Biochemist: How does an antibody grip a surface crowded with carboxylates, which are costly to take out of water, and dotted with only a few hydrophobic side chains? That is the problem at this mostly helical site on an acyl carrier protein from Bdellovibrionota.

The target sequence is: MVQEELISKINVTLSEEFELPIEKLTSEAHLVDDLGLDSLDAVDMLVHIEDELGMKLDVEKVQHARTLGDIYKLIGEVSSDSN

The starting antibody Fv is: VH: QVQLVQSGAEVKKPGSSVKVSCKASGYTFTSYRMHWVRQAPGQGLEWIGYILLVLDLTEYNQKFKDKATITADESTNTAYMELSSLRSEDTAVYYCARLGGRSAYWGQGTLVTVSS VL: DIQMTQSPSTLSASVGDRVTITCSASSSVKFLHWYQQKPGKAPKLLIYTASRLASGVPARFSGSGSGTEFTLTISSLQPDDFATYYCHQSSRHSQTFGQGTKVEVK

Folding the sequences together gives this model.
């Protein structure tokens, strides 16, 4: 799965599930400061991304992510390993 | 400010087809799934399928795969659902909906009546 | 396909009653939602992801459950709450509604 497709699926998931404008979803966006996602949202985000992509993510690594780019990187690592 | 406005009620004969429209406003149309759901008189809700333009995806409930065709026109922010080979059992209110985790937005519904 | 069965199908209640509606799934469900629908109106989202209250929904509504068993509770029924309630499971590939529970005046 190409990196662009992964990013698109993540961004659609966030837009739909958290009512986030797609234009705010950039690698540089801070999950808390720019997107308003708290620690409960991080758990919810994990479950939704896992459902959309059919993969399992490390809860602790997701909770330590600070930017959306950190999430993209984590998913890219898991996708590489699984395939 | 999200709004979904559907086309008006239709009366159709068995064997014909109908195309229901759903015009969206107040959000980036291509970035959200647009679902179609029907409700026969006195019955529950039944999911038909969705379209998601940004990923070029269309998914259907298996029951409706040969009955419904879901399309969209991004230049007019309008989704469509066409039903073919109509039967009296297809009489229902048809809804378009944007469904998400923490919010849901529904059109007003379009009554399609199929009678001989 | 996941099948969703609500209980009861119809419930007669009075204002002030505690109302409990259950939803049973044929297999484990990740995302379960509750909707309220009044005659001639589109459904309205009440509860998302089993227990989270949707915006503008009164605090007397609550949801609980996981896996295959879910509950919607109205702590003190109000006149505005006489309606039909649906549970709804969602996933990327599937959307399934329960058959509905009509809450009507006793």
């Amino acid at each position: 799965m190409v990196q662009e497709e992964l990013i698109s699926k993540i961004n659609v998931t966030l837009s739909e599930e958290f009512e986030l404008p797609i234009e705010k979803l950039t690698s540089e966006a801070h999950l808390v400061d720019d997107l308003g996602l708290d620690s409960l949202d991080a758990v919810d985000m994990l479950v939704h991304i896992e459902d959309e992509l059919g993969m399992k993510l490390d809860v602790e690594k997701v909770q330590h992510a600070r930017t959306l780019g950190d999430i993209y990187k984590l998913i890219g690592e898991v996708s590489s390993d699984s395939n | 400010q999200v709004q979904l406005v559907q086309s008006g009620a239709e009366v159709k004969k068995p064997g014909s087809s109908v195309k229901v429209s759903c015009k969206a406003s107040g959000y980036t149309f291509t970035s959200y799934r647009m679902h179609w759901v029907r409700q026969a008189p006195g019955q529950g809700l039944e999911w038909i399928g969705y379209i998601l333009l940004v990923l070029d995806l269309t998914e259907y409930n298996q029951k409706f795969k040969d009955k419904a065709t879901i399309t969209a026109d991004e230049s007019t922010n309008t989704a469509y659902m066409e039903l073919s080979s109509l039967r009296s059992e297809d009489t229902a209110v048809y809804y378009c909906a944007r469904l998400g985790g923490r919010s849901a937005y529904w059109g007003q519904g379009t009554l399609v009546t199929v009678s001989s | 396909d996941i099948q969703m069965t609500q209980s009861p199908s119809t419930l007669s209640a009075s204002v002030g009653d505690r109302v409990t509606i259950t939803c049973s799934a044929s297999s484990s469900v990740k995302f379960l939602h509750w909707y309220q629908q009044k005659p001639g109106k589109a459904p309205k989202l009440l509860i998302y992801t089993a227990s989270r209250l949707a915006s503008g929904v009164p605090a007397r509504f609550s949801g609980s459950g996981s896996g295959t068993e879910f509950t919607l509770t109205i702590s003190s029924l109000q006149p505005d709450d006489f309606a039909t309630y649906y549970c709804h499971q969602s996933s990327r590939h599937s959307q399934t509604f329960g058959q509905g529970t009509k809450v009507e005046v006793k």

Structural biologist: Every structure and effect here comes from computational prediction, not measurement. Numbering is sequential along each chain and follows no antibody scheme. Antibody residues are marked heavy or light, and each step is compared with the best design so far, the reference.

Biochemist: What happens with light p.Arg52Lys and light p.Arg92Leu?

Structural biologist: The pair is expected to reduce affinity. In the reference, light Arg52 in CDR-L2 forms salt bridges with target Asp41 and Asp44, while light Arg92 in CDR-L3 makes a backbone hydrogen bond to target Asp51 and rests against Glu52. The variant cannot be placed reliably, so its contacts are unknown. Neither swap is kept.

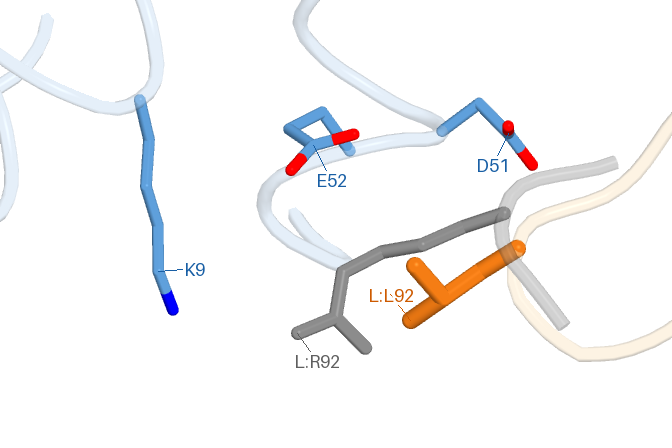
Light p.Arg92Leu is overlaid on the earlier pose near target Lys9, Asp51 and Glu52, with the old side chain gray, the new one orange and target residues blue. Only one of the repeated predictions is pictured each time, with dashes for its possible hydrogen bonds; the text goes by what most predictions agree on, which may be fewer bonds.

Biochemist: And heavy p.Gly101Leu with light p.Arg92Lys?

Structural biologist: This step is predicted to be tolerated, without gain, so the reference stays. Heavy Leu101 in CDR-H3 keeps glycine's backbone hydrogen bond to target Glu17 and adds packing against Glu17, Phe18 and Asp44. Light Lys92 still engages target Asp51 and Glu52 but lies near the like charge of Lys9. Gains and costs may cancel.

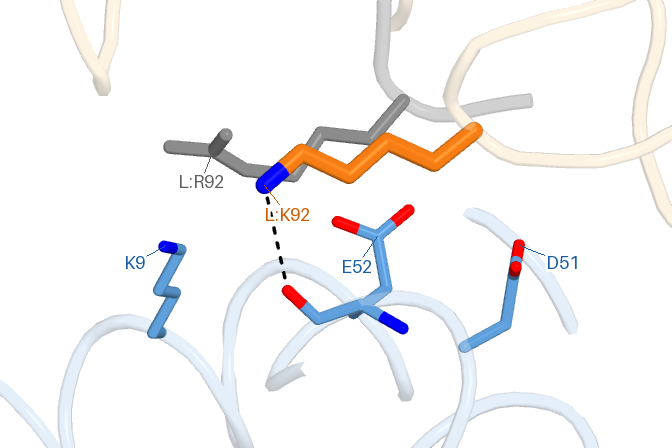
Light p.Arg92Lys is shown with target Lys9, Asp51 and Glu52.

Biochemist: What about heavy p.Tyr32Arg?

Structural biologist: It is expected to hurt badly and is dropped. Heavy Tyr32 in CDR-H1 lies against target Ser15 and Glu16, and with arginine no dependable complex emerges. Even beside a glutamate, positive charge apparently cannot replace the ring's packing.

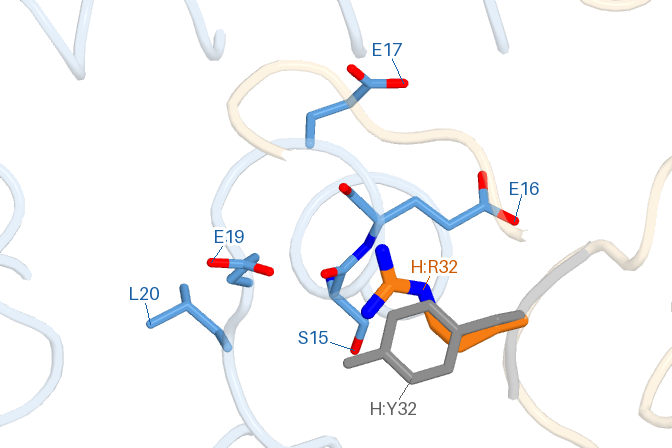
Heavy p.Tyr32Arg is overlaid on the earlier pose near target Ser15, Glu16 and Glu19.

Biochemist: How does heavy p.Arg33Lys fare?

Structural biologist: This swap is predicted to be severely damaging, so arginine stays. Heavy Arg33 bridges target Glu16 and Glu52, and also holds Glu16 through packing and a backbone hydrogen bond. The lysine variant's placement is uncertain. Since charge is conserved, I suspect that spanning both carboxylates takes arginine's reach and broad guanidinium group.

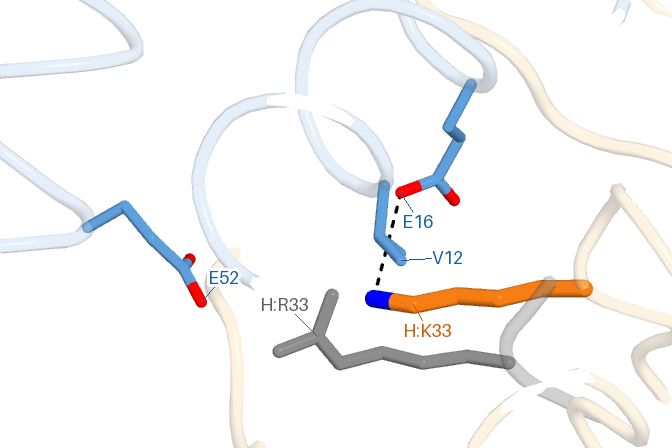
Heavy p.Arg33Lys is shown with target Val12, Glu16 and Glu52.

Biochemist: What comes of heavy p.Ser31Trp with heavy p.Gly101Ser?

Structural biologist: Together they are expected to enhance affinity greatly, and this becomes the reference. Heavy Ser31 touches only target Ile22, whereas tryptophan spreads over Asn11, Val12 and Ile22 and hydrogen-bonds to Ser15. Heavy Ser101 retains the backbone bond to target Glu17 and adds hydrogen bonds to Glu17 and His48. Light Arg92 also gains packing against target Asp51. Covering the hydrophobic patch and pairing polar groups could both contribute, and neither swap can take sole credit.

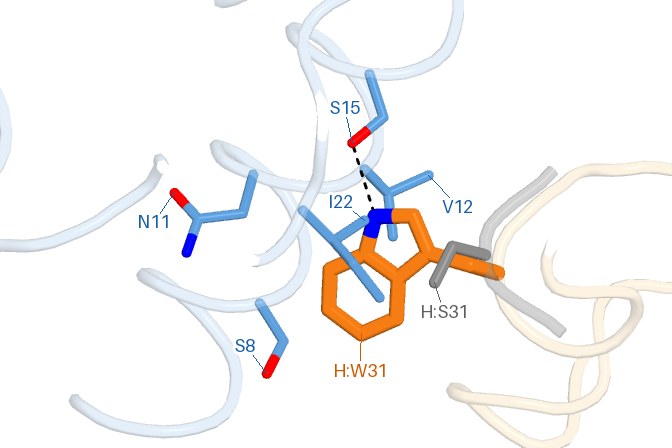
Heavy p.Ser31Trp is shown with target Asn11, Val12, Ser15 and Ile22.

Biochemist: And heavy p.Leu55Phe with heavy p.Gly100Arg?

Structural biologist: That combination is expected to reduce affinity sharply and is discarded. Heavy Leu55 in CDR-H2 leans on target Lys9, and heavy Gly100 just grazes target Glu16 and Glu17. The variant has no trustworthy pose. Perhaps CDR-H3 needs glycine's flexibility, but the phenylalanine could also be responsible.

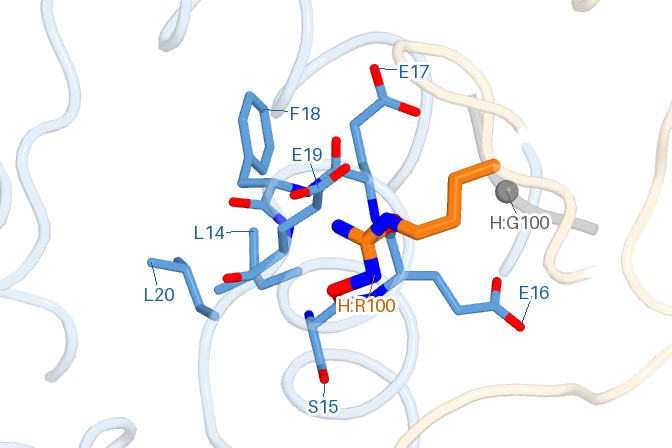
Heavy p.Gly100Arg is shown with target Leu14 through Leu20, including Glu16 and Glu17.

Biochemist: What do heavy p.Trp31Met and heavy p.Ser101Arg do?

Structural biologist: They are predicted to be highly damaging, so the reference holds. Heavy Met31 still covers target Val12 and Ile22 but loses Asn11 and Ser15. Heavy Arg101 trades serine's hydrogen bonds for wider packing and salt bridges to target Asp41 and Asp44. Neighbours shift too: heavy Tyr32 leaves target Ser15, and heavy Val54 and Leu55 replace heavy Leu52 against target Val12. The new salt bridges seem unable to repay these disruptions.

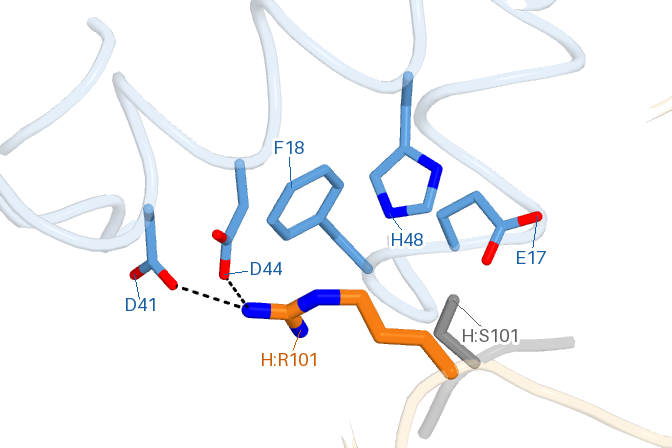
Heavy p.Ser101Arg is shown with target Glu17, Asp41, Asp44 and His48.

Biochemist: How about heavy p.Ser103Pro with light p.Arg92Glu?

Structural biologist: This step is expected to hurt greatly, and neither swap survives. Heavy Ser103 hydrogen-bonds to target Glu19, and light Arg92 lies against target Asp51 and Glu52. No reliable arrangement emerges for the variant. Proline removes a hydroxyl and constrains the loop, while glutamate brings negative charge toward carboxylates, so either could be the cause.

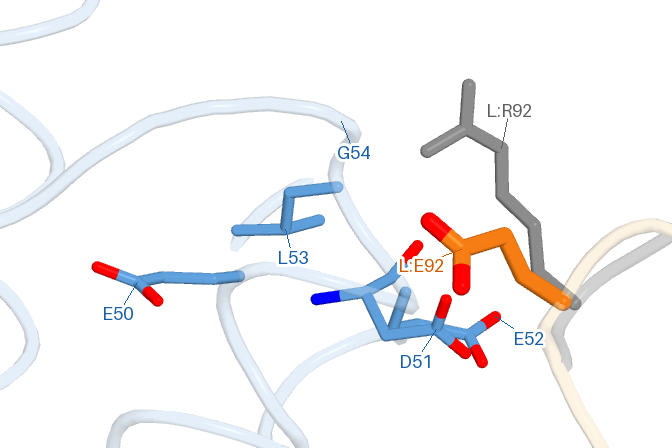
Light p.Arg92Glu is overlaid on the earlier pose near target Glu50, Asp51 and Glu52.

Biochemist: What follows from light p.Lys30Leu and light p.Ala54Gln?

Structural biologist: The pair is predicted to be advantageous, and both enter the reference. In CDR-L1, light Lys30's salt bridge with target Asp51 gives way to leucine packing against the same residue. Light position 54 in CDR-L2 has no persistent contact before or after. An exposed salt bridge can be worth little after desolvation, but the contacts do not settle where the gain arises.

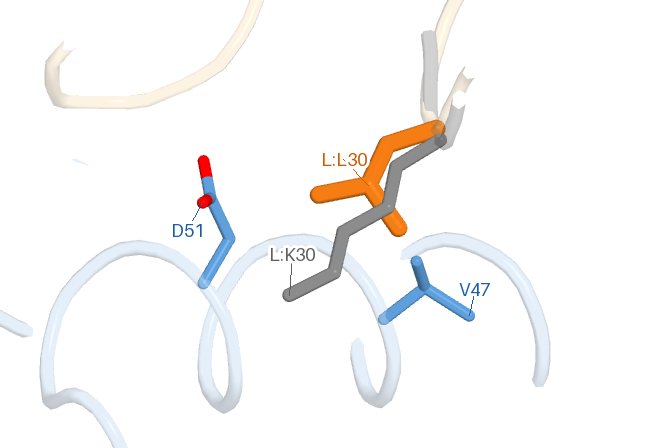
Light p.Lys30Leu is shown with target Val47 and Asp51.

Biochemist: And heavy p.Thr58Ile?

Structural biologist: Affinity is expected to stay about level, so the swap is not adopted. Neither side chain makes lasting contact with the target from this CDR-H2 position.

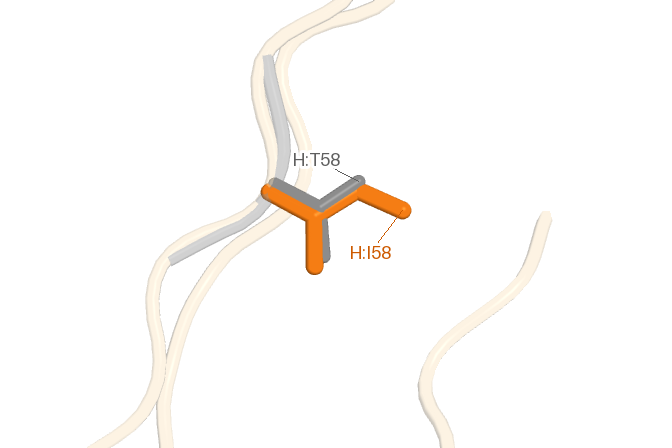
Heavy p.Thr58Ile is shown with no target residue close enough to draw.

Biochemist: What about heavy p.Ser101Lys with light p.Arg92Lys?

Structural biologist: They are expected to reduce affinity substantially and are set aside. Heavy Lys101 gains a salt bridge to target Glu17 and keeps the backbone bond, but loses serine's other hydrogen bonds to Glu17 and His48. Light Lys92 remains against target Asp51 and Glu52. Heavy Ser103 loses its packing against target Glu19, while heavy Leu55 reaches target Ser8. Because the light swap appears in an earlier tolerated pair, suspicion leans toward the heavy one.

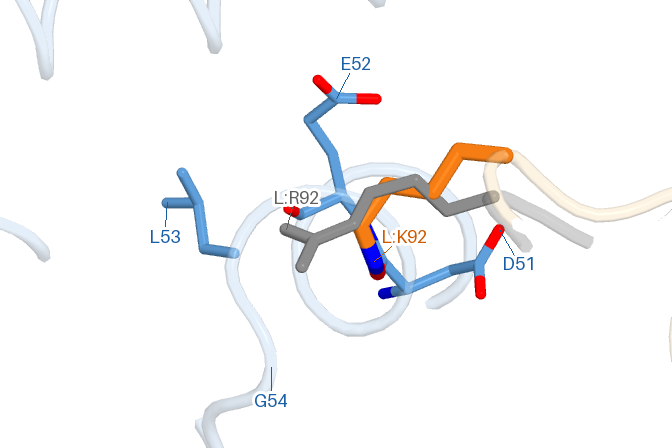
Light p.Arg92Lys is shown with target Asp51, Glu52, Leu53 and Gly54.

Biochemist: And heavy p.Ser101Lys with light p.Ser91Arg?

Structural biologist: This too is predicted to be very damaging, leaving the reference unchanged. Light position 91 only brushes target Asp51 either way. Heavy Lys101 again lacks serine's side-chain hydrogen bonds, now without a salt bridge, and the same neighbouring contacts shift. Lysine is the common factor, though it is never tested alone.

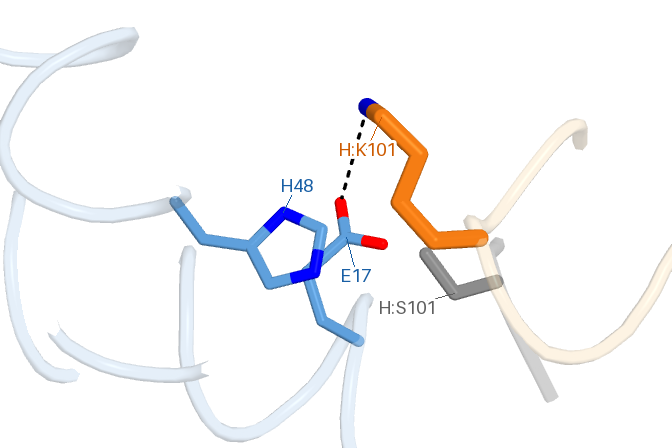
Heavy p.Ser101Lys is shown with target Glu17 and His48.

Biochemist: What does heavy p.Leu52Ile do?

Structural biologist: It is expected to help, and it joins the reference. Both isomers sit against target Val12, but with isoleucine, nearby heavy Leu55 gains contact with target Ser8 and Val12. Branching closer to the backbone may let CDR-H2 settle more snugly against the helix.

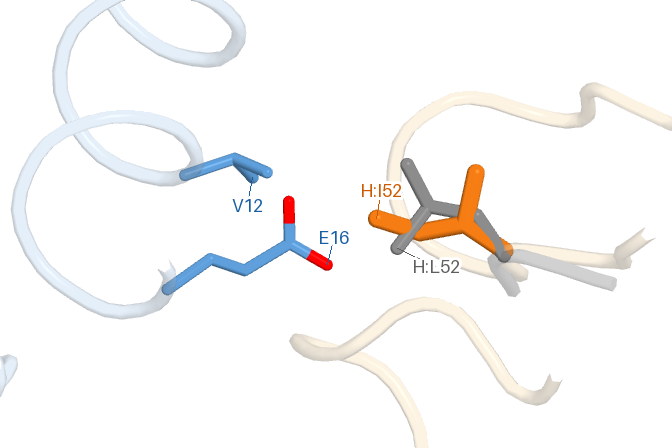
Heavy p.Leu52Ile is shown with target Val12 and Glu16.

Biochemist: How does heavy p.Thr58Ile behave in this reference?

Structural biologist: It is predicted to be tolerated, with no clear benefit, so threonine stays. The position still has no stable contact with the target.

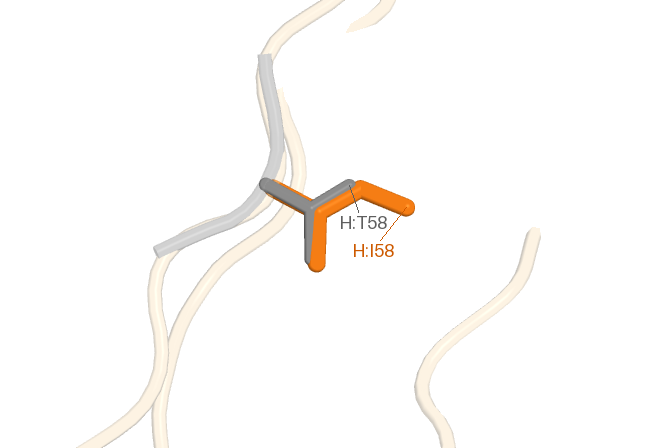
Heavy p.Thr58Ile is shown, with the target too distant to draw.

Biochemist: And heavy p.Thr58Ile together with heavy p.Tyr105Trp?

Structural biologist: They are expected neither to help nor to hurt, and are not carried forward. Heavy position 58 remains unengaged, and either ring at heavy position 105 merely skims target Glu19, so the larger one seems to add little.

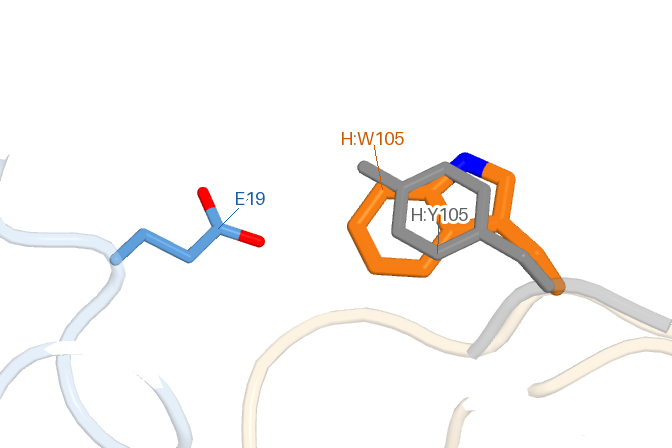
Heavy p.Tyr105Trp is shown with target Glu19.

Biochemist: Which design comes out best overall?

Structural biologist: The one carrying heavy p.Ser31Trp, p.Leu52Ile and p.Gly101Ser with light p.Lys30Leu and p.Ala54Gln. Its interface is confidently modelled, and its predicted binding is far better than that of the starting design.

Its sequence is: VH: QVQLVQSGAEVKKPGSSVKVSCKASGYTFTWYRMHWVRQAPGQGLEWIGYIILVLDLTEYNQKFKDKATITADESTNTAYMELSSLRSEDTAVYYCARLGSRSAYWGQGTLVTVSS VL: DIQMTQSPSTLSASVGDRVTITCSASSSVLFLHWYQQKPGKAPKLLIYTASRLQSGVPARFSGSGSGTEFTLTISSLQPDDFATYYCHQSSRHSQTFGQGTKVEVK

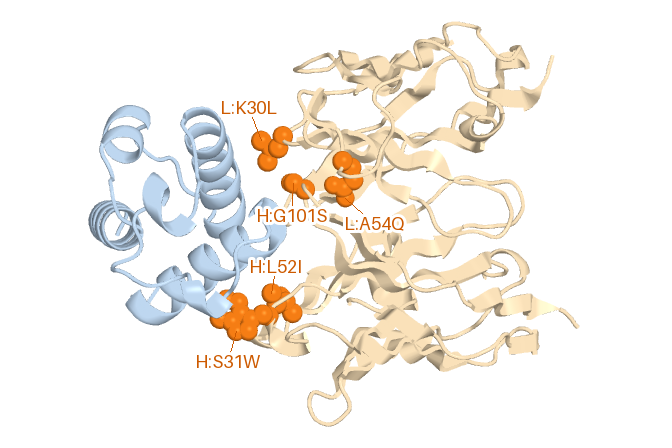
The whole final complex shows the target in pale blue and the binder in pale orange, with side chains that differ from the start as orange spheres.

Biochemist: So what does this target want from a binder?

Structural biologist: The predictions favor well-placed arginines facing its carboxylates: heavy Arg33 at target Glu16 and Glu52, heavy Arg98 at target Glu19, heavy Arg102 at target Asp41, and light Arg52 at target Asp41 and Asp44, with light Arg92 alongside target Asp51 and Glu52. Of these, only heavy Arg33 is probed alone.

They also favor aromatic and aliphatic cover: heavy Trp31, Tyr32, Ile52 and Leu55 around target Val12, Ser15 and Ile22, and light Leu30 and Phe31 around target Val47, His48 and Asp51. Small hydroxyl side chains suit heavy position 101, between target Glu17 and His48, and heavy position 103, beside target Glu19.

They argue against lysine at heavy position 33 and against adding positive charge simply because the target is acidic. Arginine at heavy position 32 fares poorly alone, as does every pair placing a basic residue at heavy position 100 or 101. Proline at heavy position 103 and glutamate at light position 92 are also disfavored, at least together.